# A nanobody against L-rhamnose mutarotase: design review

This site on L-rhamnose mutarotase from Microbacteriaceae posed a problem of mixed chemistry. Aromatic and aliphatic side chains lay among charged groups and exposed backbone, so a binder had to cover nonpolar surface without leaving polar atoms unpaired.

Target sequence: MRVALHSMIIGGAVEGYVTHHADIPEELRVLFREAGIADWTIWRSGLHLFHLVECDDFAHAMSIVQPHPANERWQRNIGRFVDGFFGPDGEVAFSPIERVWSMKGQLSGSE

Starting nanobody: QVQLVESGGGLVQAGGSLRLSCAASGFTFEHYITAWFRRAPGKEREFVAAIITPSGRTYYADSVKGRFTISRDHAKNTVSLQMNSLRPEDTAVYYCAAGYNFFTNIKKESDYKYWGQGTRVTVSA

A model of the two together, with the target as the first chain:
């Protein structure tokens, strides 16, 4: 499945975020793969971050990643640059944003 | 070990004010979303207010917007809730909670990793 997320960088923190995120720890990469995450790409526009996560089951993957010590170490490192995540209604929520349209979804004829 | 300790609860007349405080040990609020939740007698725990502690951005439940103010003090490593124009329906046990900026749905109590024991607020008519 493909999941889209939206987050914000704190004002003035773009360079710090990009620098720290350029090479994430191997322990975190291994954790993501073990949790069923095939890929995770992040794009930036100003202070806005747009995520595309390719995974088997996003909720299950996050249930594995969230409590893991590797993630806790990472969150203490990167968390000072992040102004939160925003859900489909624009509220602060760590939730997939709405998929409005998909070319593959339209071509399959039932989405 | 992470601990959150609430203080400042008590009995107050309707229209009055109280200031709740949440002190942390074992971590700093700087890296977290910090929130206040409350549980009224016979009801489920509900969201009151939150602050994205690194940026200072704040959010409020509609029922308290304009009356309550959440704030932080980095030097004291505390988060506070100023409650003005209190009403009897504000009577509840108030809880401080913290969760990562990653993984936390701000209004969803199950997403918060650390919790205080609560402080009681009673608003008399």
């Amino acid at each position: 499945m493909r999941v889209a997320l939206h987050s914000m960088i704190i004002g003035g923190a773009v360079e710090g975020y990009v620098t720290h995120h350029a090479d994430i720890p191997e322990e975190l990469r291994v954790l993501f793969r073990e949790a069923g995450i095939a890929d995770w790409t992040i794009w930036r526009s100003g202070l806005h971050l747009f995520h595309l996560v390719e995974c088997d089951d996003f909720a299950h993957a996050m249930s594995i990643v969230q409590p893991h010590p590797a993630n806790e170490r990472w969150q203490r490192n990167i968390g000072r640059f992040v102004d939160g995540f925003f859900g489909p209604d624009g509220e602060v929520a760590f939730s997939p944003i709405e998929r409005v349209w998909s070319m593959k979804g339209q071509l399959s004829g039932s989405e | 070990q992470v601990q959150l300790v609430e203080s400042g609860g008590g009995l107050v007349q309707a229209g009055g004010s109280l200031r709740l405080s949440c002190a942390a040990s074992g971590f700093t609020f700087e890296h977290y979303i910090t929130a206040w939740f409350r549980r009224a007698p016979g009801k489920e725990r509900e969201f009151v207010a939150a602050i994205i502690t690194p940026s200072g951005r704040t959010y409020y439940a509609d029922s308290v917007k304009g009356r309550f103010t959440i704030s932080r003090d980095h030097a004291k490593n505390t988060v506070s809730l100023q409650m003005n124009s209190l009403r009897p329906e504000d009577t509840a046990v108030y809880y401080c909670a913290a969760g990562y900026n990653f993984f936390t749905n701000i209004k969803k109590e199950s997403d918060y990793k650390y919790w205080g024991q609560g402080t009681r607020v009673t608003v008399s008519a």

All structures and changes in binding described here came from computation, and none was measured. Numbering is sequential along each chain and follows no antibody scheme.

In the starting model, the binder's CDR1 loop lay against target Arg80, and CDR2 gathered around target Ile10 and Asp83. CDR3 placed Phe102 and Phe103 on a patch that included target Trp40, Phe85 and Phe94, then ran alongside target Val92 and Ala93.

## CDR2 and CDR3 around target Asp83 and the aromatic patch

The I52V/N105V variant changed binder Ile52, which rested on target Asp83, and binder Asn105, which rested on target Ala93. With these substitutions, the binder was predicted to grip the target worse, and the starting design was retained. The variant could not be placed reliably on the target, so there were no contacts to explain the loss, and neither substitution could be singled out.

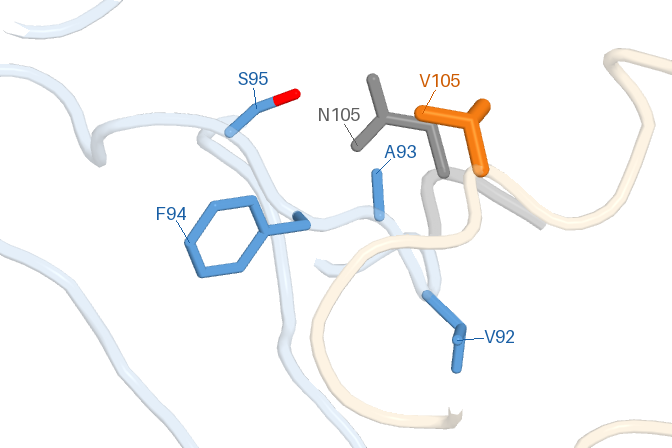
Close-up of N105V near target Val92, Ala93, Phe94 and Ser95, with the old side chain gray, the new one orange and target residues blue. Throughout, dashed lines are the polar contacts of just the one model drawn; the text goes by what most predictions agree on, which may be fewer bonds.

In R57S/F102M, binder Arg57 had formed a salt bridge with target Asp83, and binder Phe102 had touched target Trp40, Gln75, Phe85 and Phe94. Modelled binding improved, making this the best design so far. Met102 kept the ring's partners, Ser57 only grazed Asp83, and binder Ile52 gained contact with target Val92. Flexible methionine may have fitted the patch well, or the salt bridge may have been worth little, but the pair did not separate these possibilities.

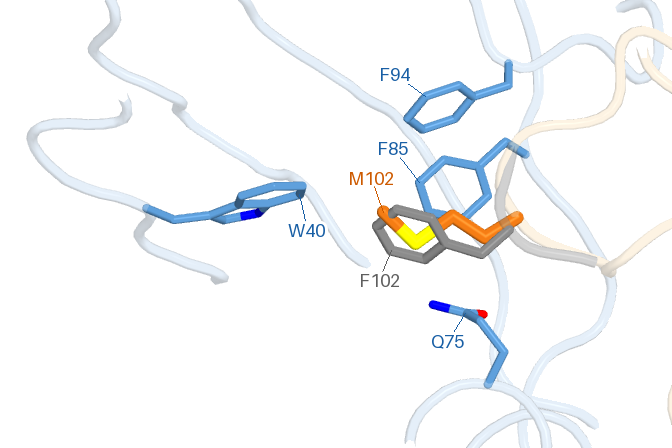
Close-up of F102M with target Trp40, Gln75, Phe85 and Phe94.

S57Y replaced the serine that grazed target Asp83. Grafting it onto the best design so far loosened the predicted grip, so Ser57 stayed. Tyrosine made equally faint contact with Asp83, suggesting that the ring added bulk without a useful interaction.

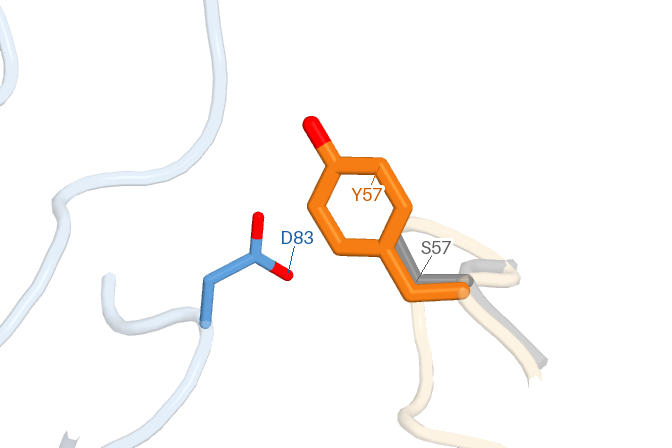
Close-up of S57Y with target Asp83.

## CDR3 along target Val92 to Phe94, and CDR1 at the helix

T104Y altered a binder threonine that brushed target Val92, Ala93 and Phe94. In this variant, computed recognition of the target was poorer, and the substitution was dropped. Tyr104 formed a main-chain hydrogen bond with Phe94, while neighbouring contacts shifted: binder Met102 left target Trp40 and Phe94, and binder Phe103 reached Trp40. Accommodating the large ring may have cost more than the new bond returned.

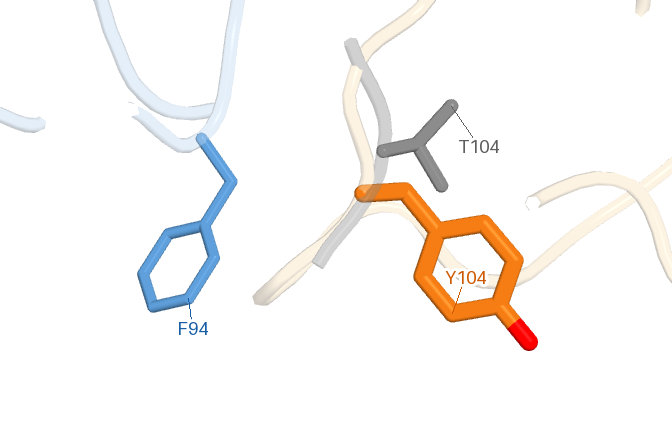
Close-up of T104Y with target Phe94.

H31N/Y32A/T104I changed the same threonine along with CDR1. Binder His31 had touched target Gly79 and Arg80 and hydrogen-bonded to the Arg80 backbone, while binder Tyr32 had skimmed target Arg76. As a result of these substitutions, predicted affinity increased, and all three were carried forward.

Asn31 still lay against Arg80, Ala32 had no lasting contact, and Ile104 paired its backbone with that of target Phe94. Binder Met102 again left target Trp40 and Phe94. Binder Phe103 gave up target Met62 but gained Trp40, Phe85 and a backbone hydrogen bond to Gln66. Better seating of this ring may have helped, although no single substitution could be credited.

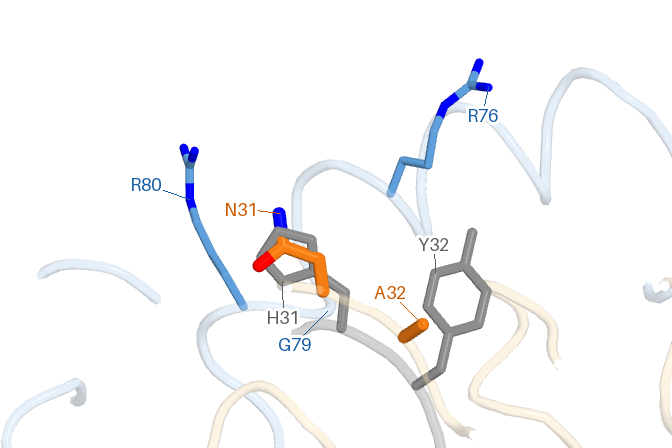
Close-up of H31N/Y32A with target Arg76, Gly79 and Arg80.

I106L changed binder Ile106, which both leaned on target Val92 and shared a main-chain hydrogen bond with it. With leucine, the binder was expected to hold the target less well, so Ile106 remained. Leu106 kept the nonpolar contact but lost the bond. Isoleucine branches at its beta carbon, next to the backbone, and favors an extended chain, which probably helped align the two backbones.

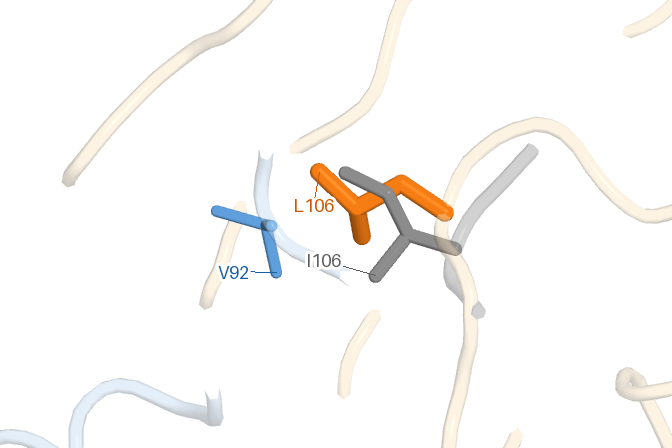
Close-up of I106L with target Val92.

M102F restored the starting residue where binder Met102 now touched target Gln75 and bonded to it through the main chain. Predicted binding improved, and Phe102 was kept. The Gln75 bond persisted and the ring settled on target Gly79 and Val82, although binder Asn31 lost contact with target Arg80.

These packing partners differed from the ring's original ones. With binder Phe103 now on target Trp40 and Phe85, Phe102 apparently covered the neighbouring surface better than methionine did, perhaps because glycine allows a flat ring to approach closely.

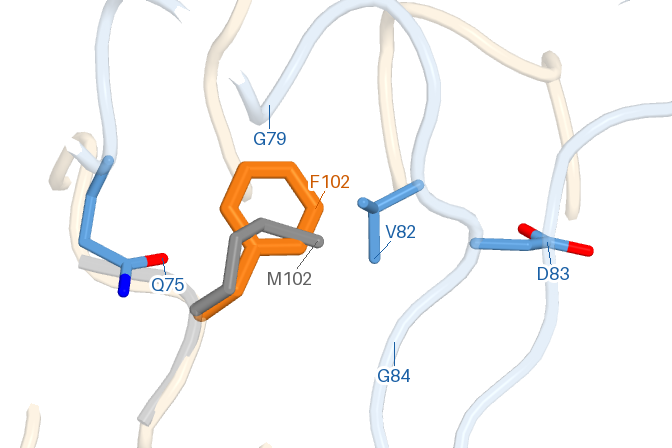
Close-up of M102F with target Gln75, Gly79, Val82, Asp83 and Gly84.

I104L exchanged binder Ile104, whose backbone paired with target Phe94, for its isomer. Adding it to the best design so far greatly loosened the modelled grip, and Ile104 was retained. Leu104 made the same hydrogen bond, so the contacts did not explain the loss. A preference for beta branching would fit the results at this position, since tyrosine had fared worse than threonine and leucine far worse than isoleucine.

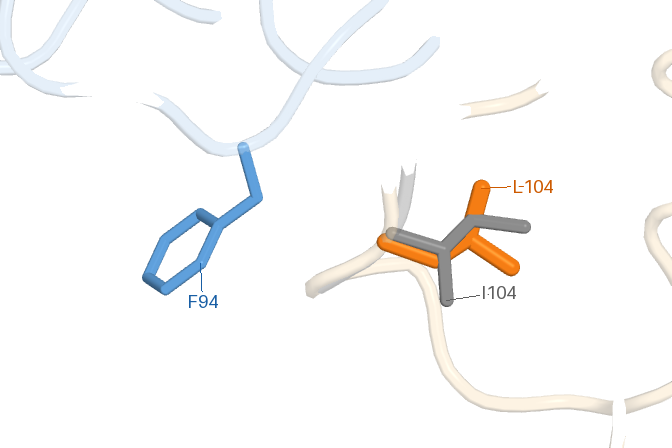
Close-up of I104L with target Phe94.

## The charged surface from target Glu72 to Asp83

In S55Y/Y100D/F102T, binder Ser55 had touched target Ile10 and hydrogen-bonded to Asp83, binder Tyr100 had leaned on target Arg76, and binder Phe102 had covered target Gly79 and Val82. Predicted recognition was far poorer in this variant, which was set aside. No dependable bound arrangement emerged. Crowding at position 55 and removal of the CDR3 rings were both plausible causes, but their effects could not be separated.

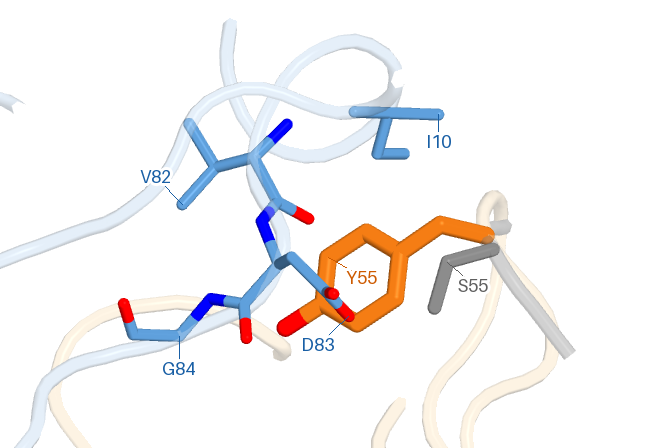
Close-up of S55Y, with the variant laid onto the earlier design's pose, near target Ile10, Val82, Asp83 and Gly84.

S57R/Y100Q/Y114N replaced binder Ser57, by now hydrogen-bonded to target Asp83, along with binder Tyr100 on target Arg76 and binder Tyr114 at the fringe of target Glu72. Computed affinity decreased as a result, and none was kept. Arg57 formed a salt bridge with Asp83, Gln100 stayed on Arg76, and Asn114 found no stable partner. Binder Asn31 and Pro54 gained contacts, while binder Phe103 lost target Gln66. The additions apparently did not offset the combined cost.

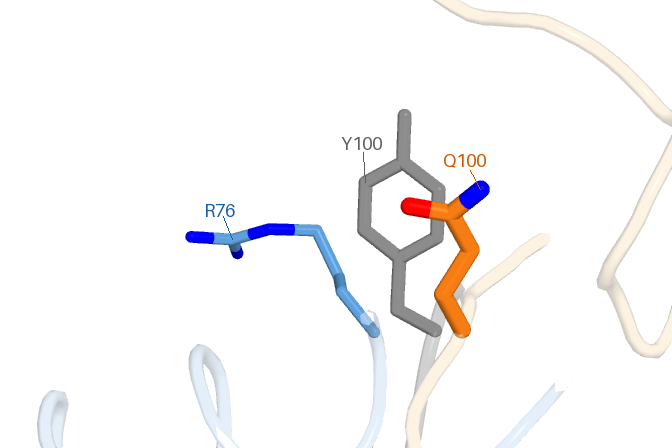
Close-up of Y100Q with target Arg76.

P54A/S55R changed binder Pro54, which lay against target Arg80, and binder Ser55, the partner of target Ile10 and Asp83. With this pair, the binder gripped the target worse in the prediction, leaving the best design so far unchanged. Ala54 only skimmed target Ile10 and Gly79, while Arg55 kept Ile10 and formed a salt bridge with Asp83. The long arginine may have disturbed the seating of CDR2 despite its complementary charge.

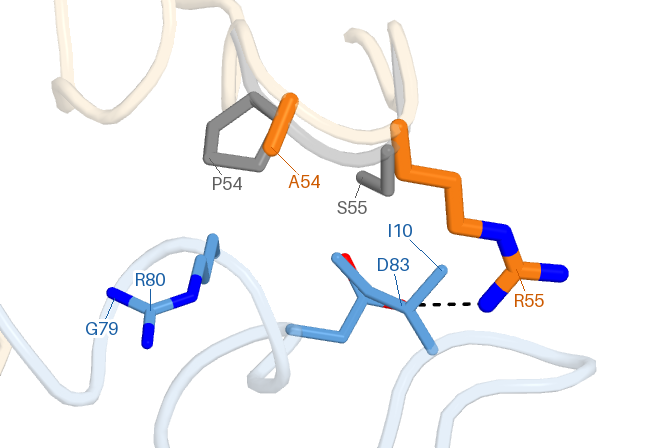
Close-up of P54A/S55R with target Ile10, Gly79, Arg80 and Asp83.

P54A alone replaced the proline on target Arg80 and left binder Ser55 in place. Modelled binding improved, and Ala54 was carried forward. It kept the Arg80 contact, which binder Asn31 also regained. Binder Asn101 hydrogen-bonded to target Asn71, and binder Phe102 extended to target Gly84. Removing proline's backbone constraint may have let the loops settle more closely. The comparison also pointed to S55R as the liability in the preceding pair.

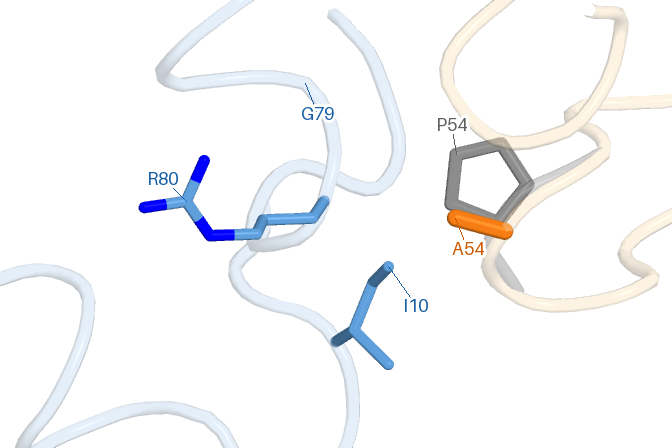
Close-up of P54A with target Ile10, Gly79 and Arg80.

G99T added a side chain at binder Gly99, which had no persistent contact with the target. Grafting it onto the best design so far left the predicted grip about the same, and glycine was retained. Thr99 found no partner either, and binder Phe103 lost target Val65. The position seemed to tolerate threonine without benefiting from it.

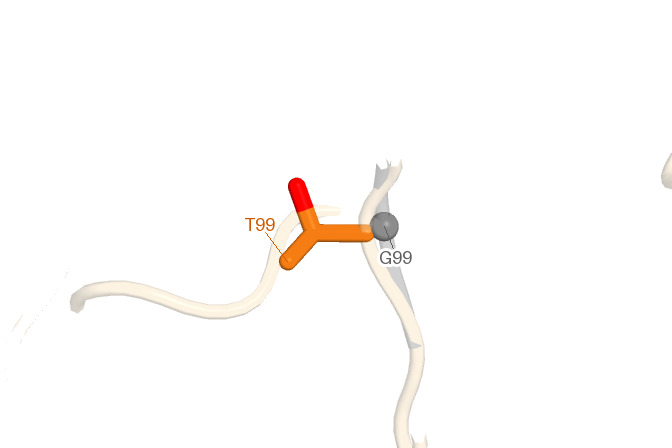
Close-up of G99T, with no target residue near enough to be drawn.

Y100D put an acid in place of binder Tyr100, which then lay against target Glu72 and Arg76. In this variant, modelled recognition was poorer, so Tyr100 stayed. Asp100 formed a salt bridge with Arg76 but no longer touched Glu72. Binder Asn101 lost its bond to target Asn71, and binder Phe103 lost target Val65 and Gln66. A broad, neutral ring may have suited this mixed-charge surface better than a carboxylate, which is costly to strip of water and could be repelled by Glu72.

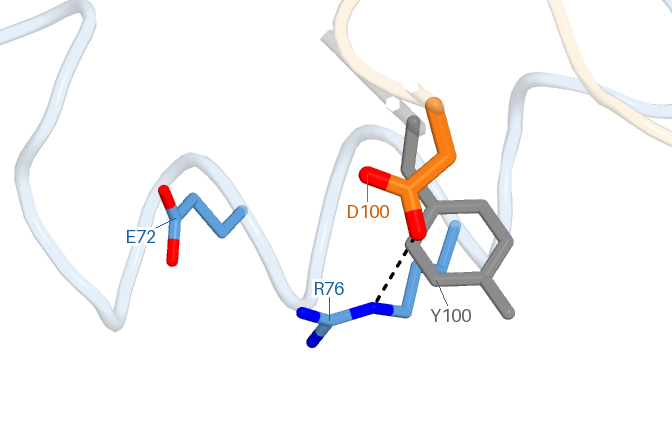
Close-up of Y100D with target Glu72 and Arg76.

S57R, now on its own, replaced the binder serine that hydrogen-bonded to target Asp83. As a result, predicted affinity decreased, and Ser57 was kept. Arg57 lay against Asp83 and formed a salt bridge, with no other contacts changing. Immobilizing and partly dehydrating a long, charged side chain probably cost more than the ion pair supplied.

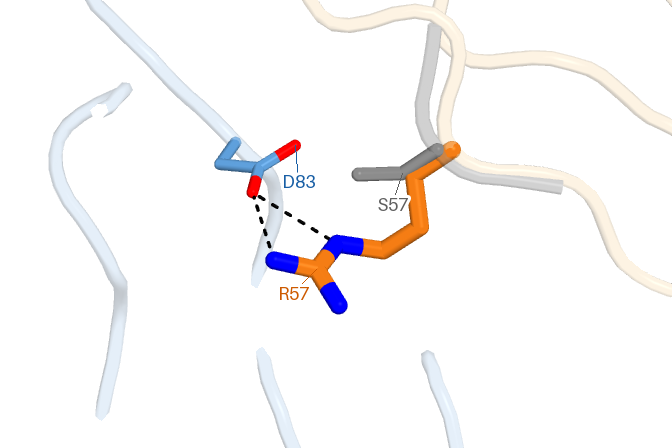
Close-up of S57R with target Asp83.

## CDR1 and CDR2 around target Arg80

A32G removed the methyl group of binder Ala32, which had no regular partner on the target. With glycine, the binder was predicted to grip better, and this became the best design so far. Gly32 likewise made no lasting contact, and binder Asn101 lost its bond to target Asn71, so the contacts did not account for the gain. Glycine's wider range of backbone angles may have eased the conformation of CDR1.

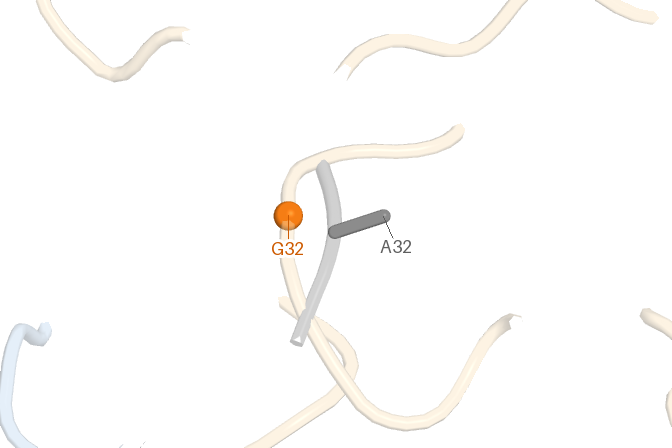
Close-up of A32G, with no target residue near enough to be drawn.

A54M/S57Y enlarged binder Ala54, which sat on target Arg80, and binder Ser57, which hydrogen-bonded to target Asp83. Computed binding worsened sharply, and neither substitution was kept. Met54 touched target Ile10 as well as Arg80. Tyr57 lay on Asp83 without the hydrogen bond, and binder Phe102 also reached that residue. Covering the carboxylate while removing a polar partner may have been costly. That reading agreed with the earlier loss from S57Y, although Met54 could also have contributed.

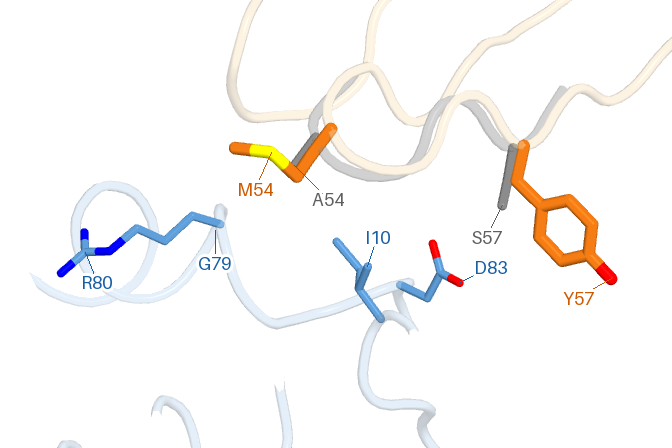
Close-up of A54M/S57Y with target Ile10, Gly79, Arg80 and Asp83.

## The whole interface

The best design overall differed from the start by H31N/Y32G/P54A/R57S/T104I. It was predicted to bind far better than the starting nanobody, and its interface was modelled with confidence.

Final nanobody: QVQLVESGGGLVQAGGSLRLSCAASGFTFENGITAWFRRAPGKEREFVAAIITASGSTYYADSVKGRFTISRDHAKNTVSLQMNSLRPEDTAVYYCAAGYNFFINIKKESDYKYWGQGTRVTVSA

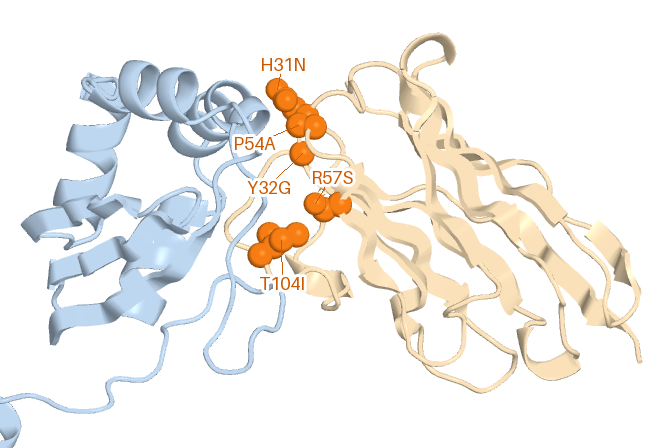
The whole final complex, with the target pale blue, the binder pale orange and the side chains that differ from the start as orange spheres.

The predictions favored an aromatic core in CDR3. Binder Phe103 sat among target Trp40, Phe85 and Phe94, while binder Phe102 covered target Gly79, Val82, Gly84 and Phe85. Beside them, beta-branched binder Ile104 and Ile106 paired their backbones with target Phe94 and Val92. Leucine was a poorer choice at both positions, especially 104.

In CDR2, the predictions favored small side chains: alanine at binder position 54 against target Arg80, and serines at 55 and 57 hydrogen-bonding to target Asp83. They also preferred glycine to alanine at binder position 32, and tyrosine to aspartate at position 100, over target Arg76. Binder Asn31 bonded to the target helix backbone, and binder Lys113 and Tyr114 engaged target Glu72, although their individual value was not established.

The changes to avoid were bulky residues at binder positions 55 and 57, the paired valines at 52 and 105, and charges added merely to complement the target. Arg55, Arg57 and Asp100 each formed a salt bridge in the models, yet predicted binding was better with the neutral Ser55, Ser57 and Tyr100.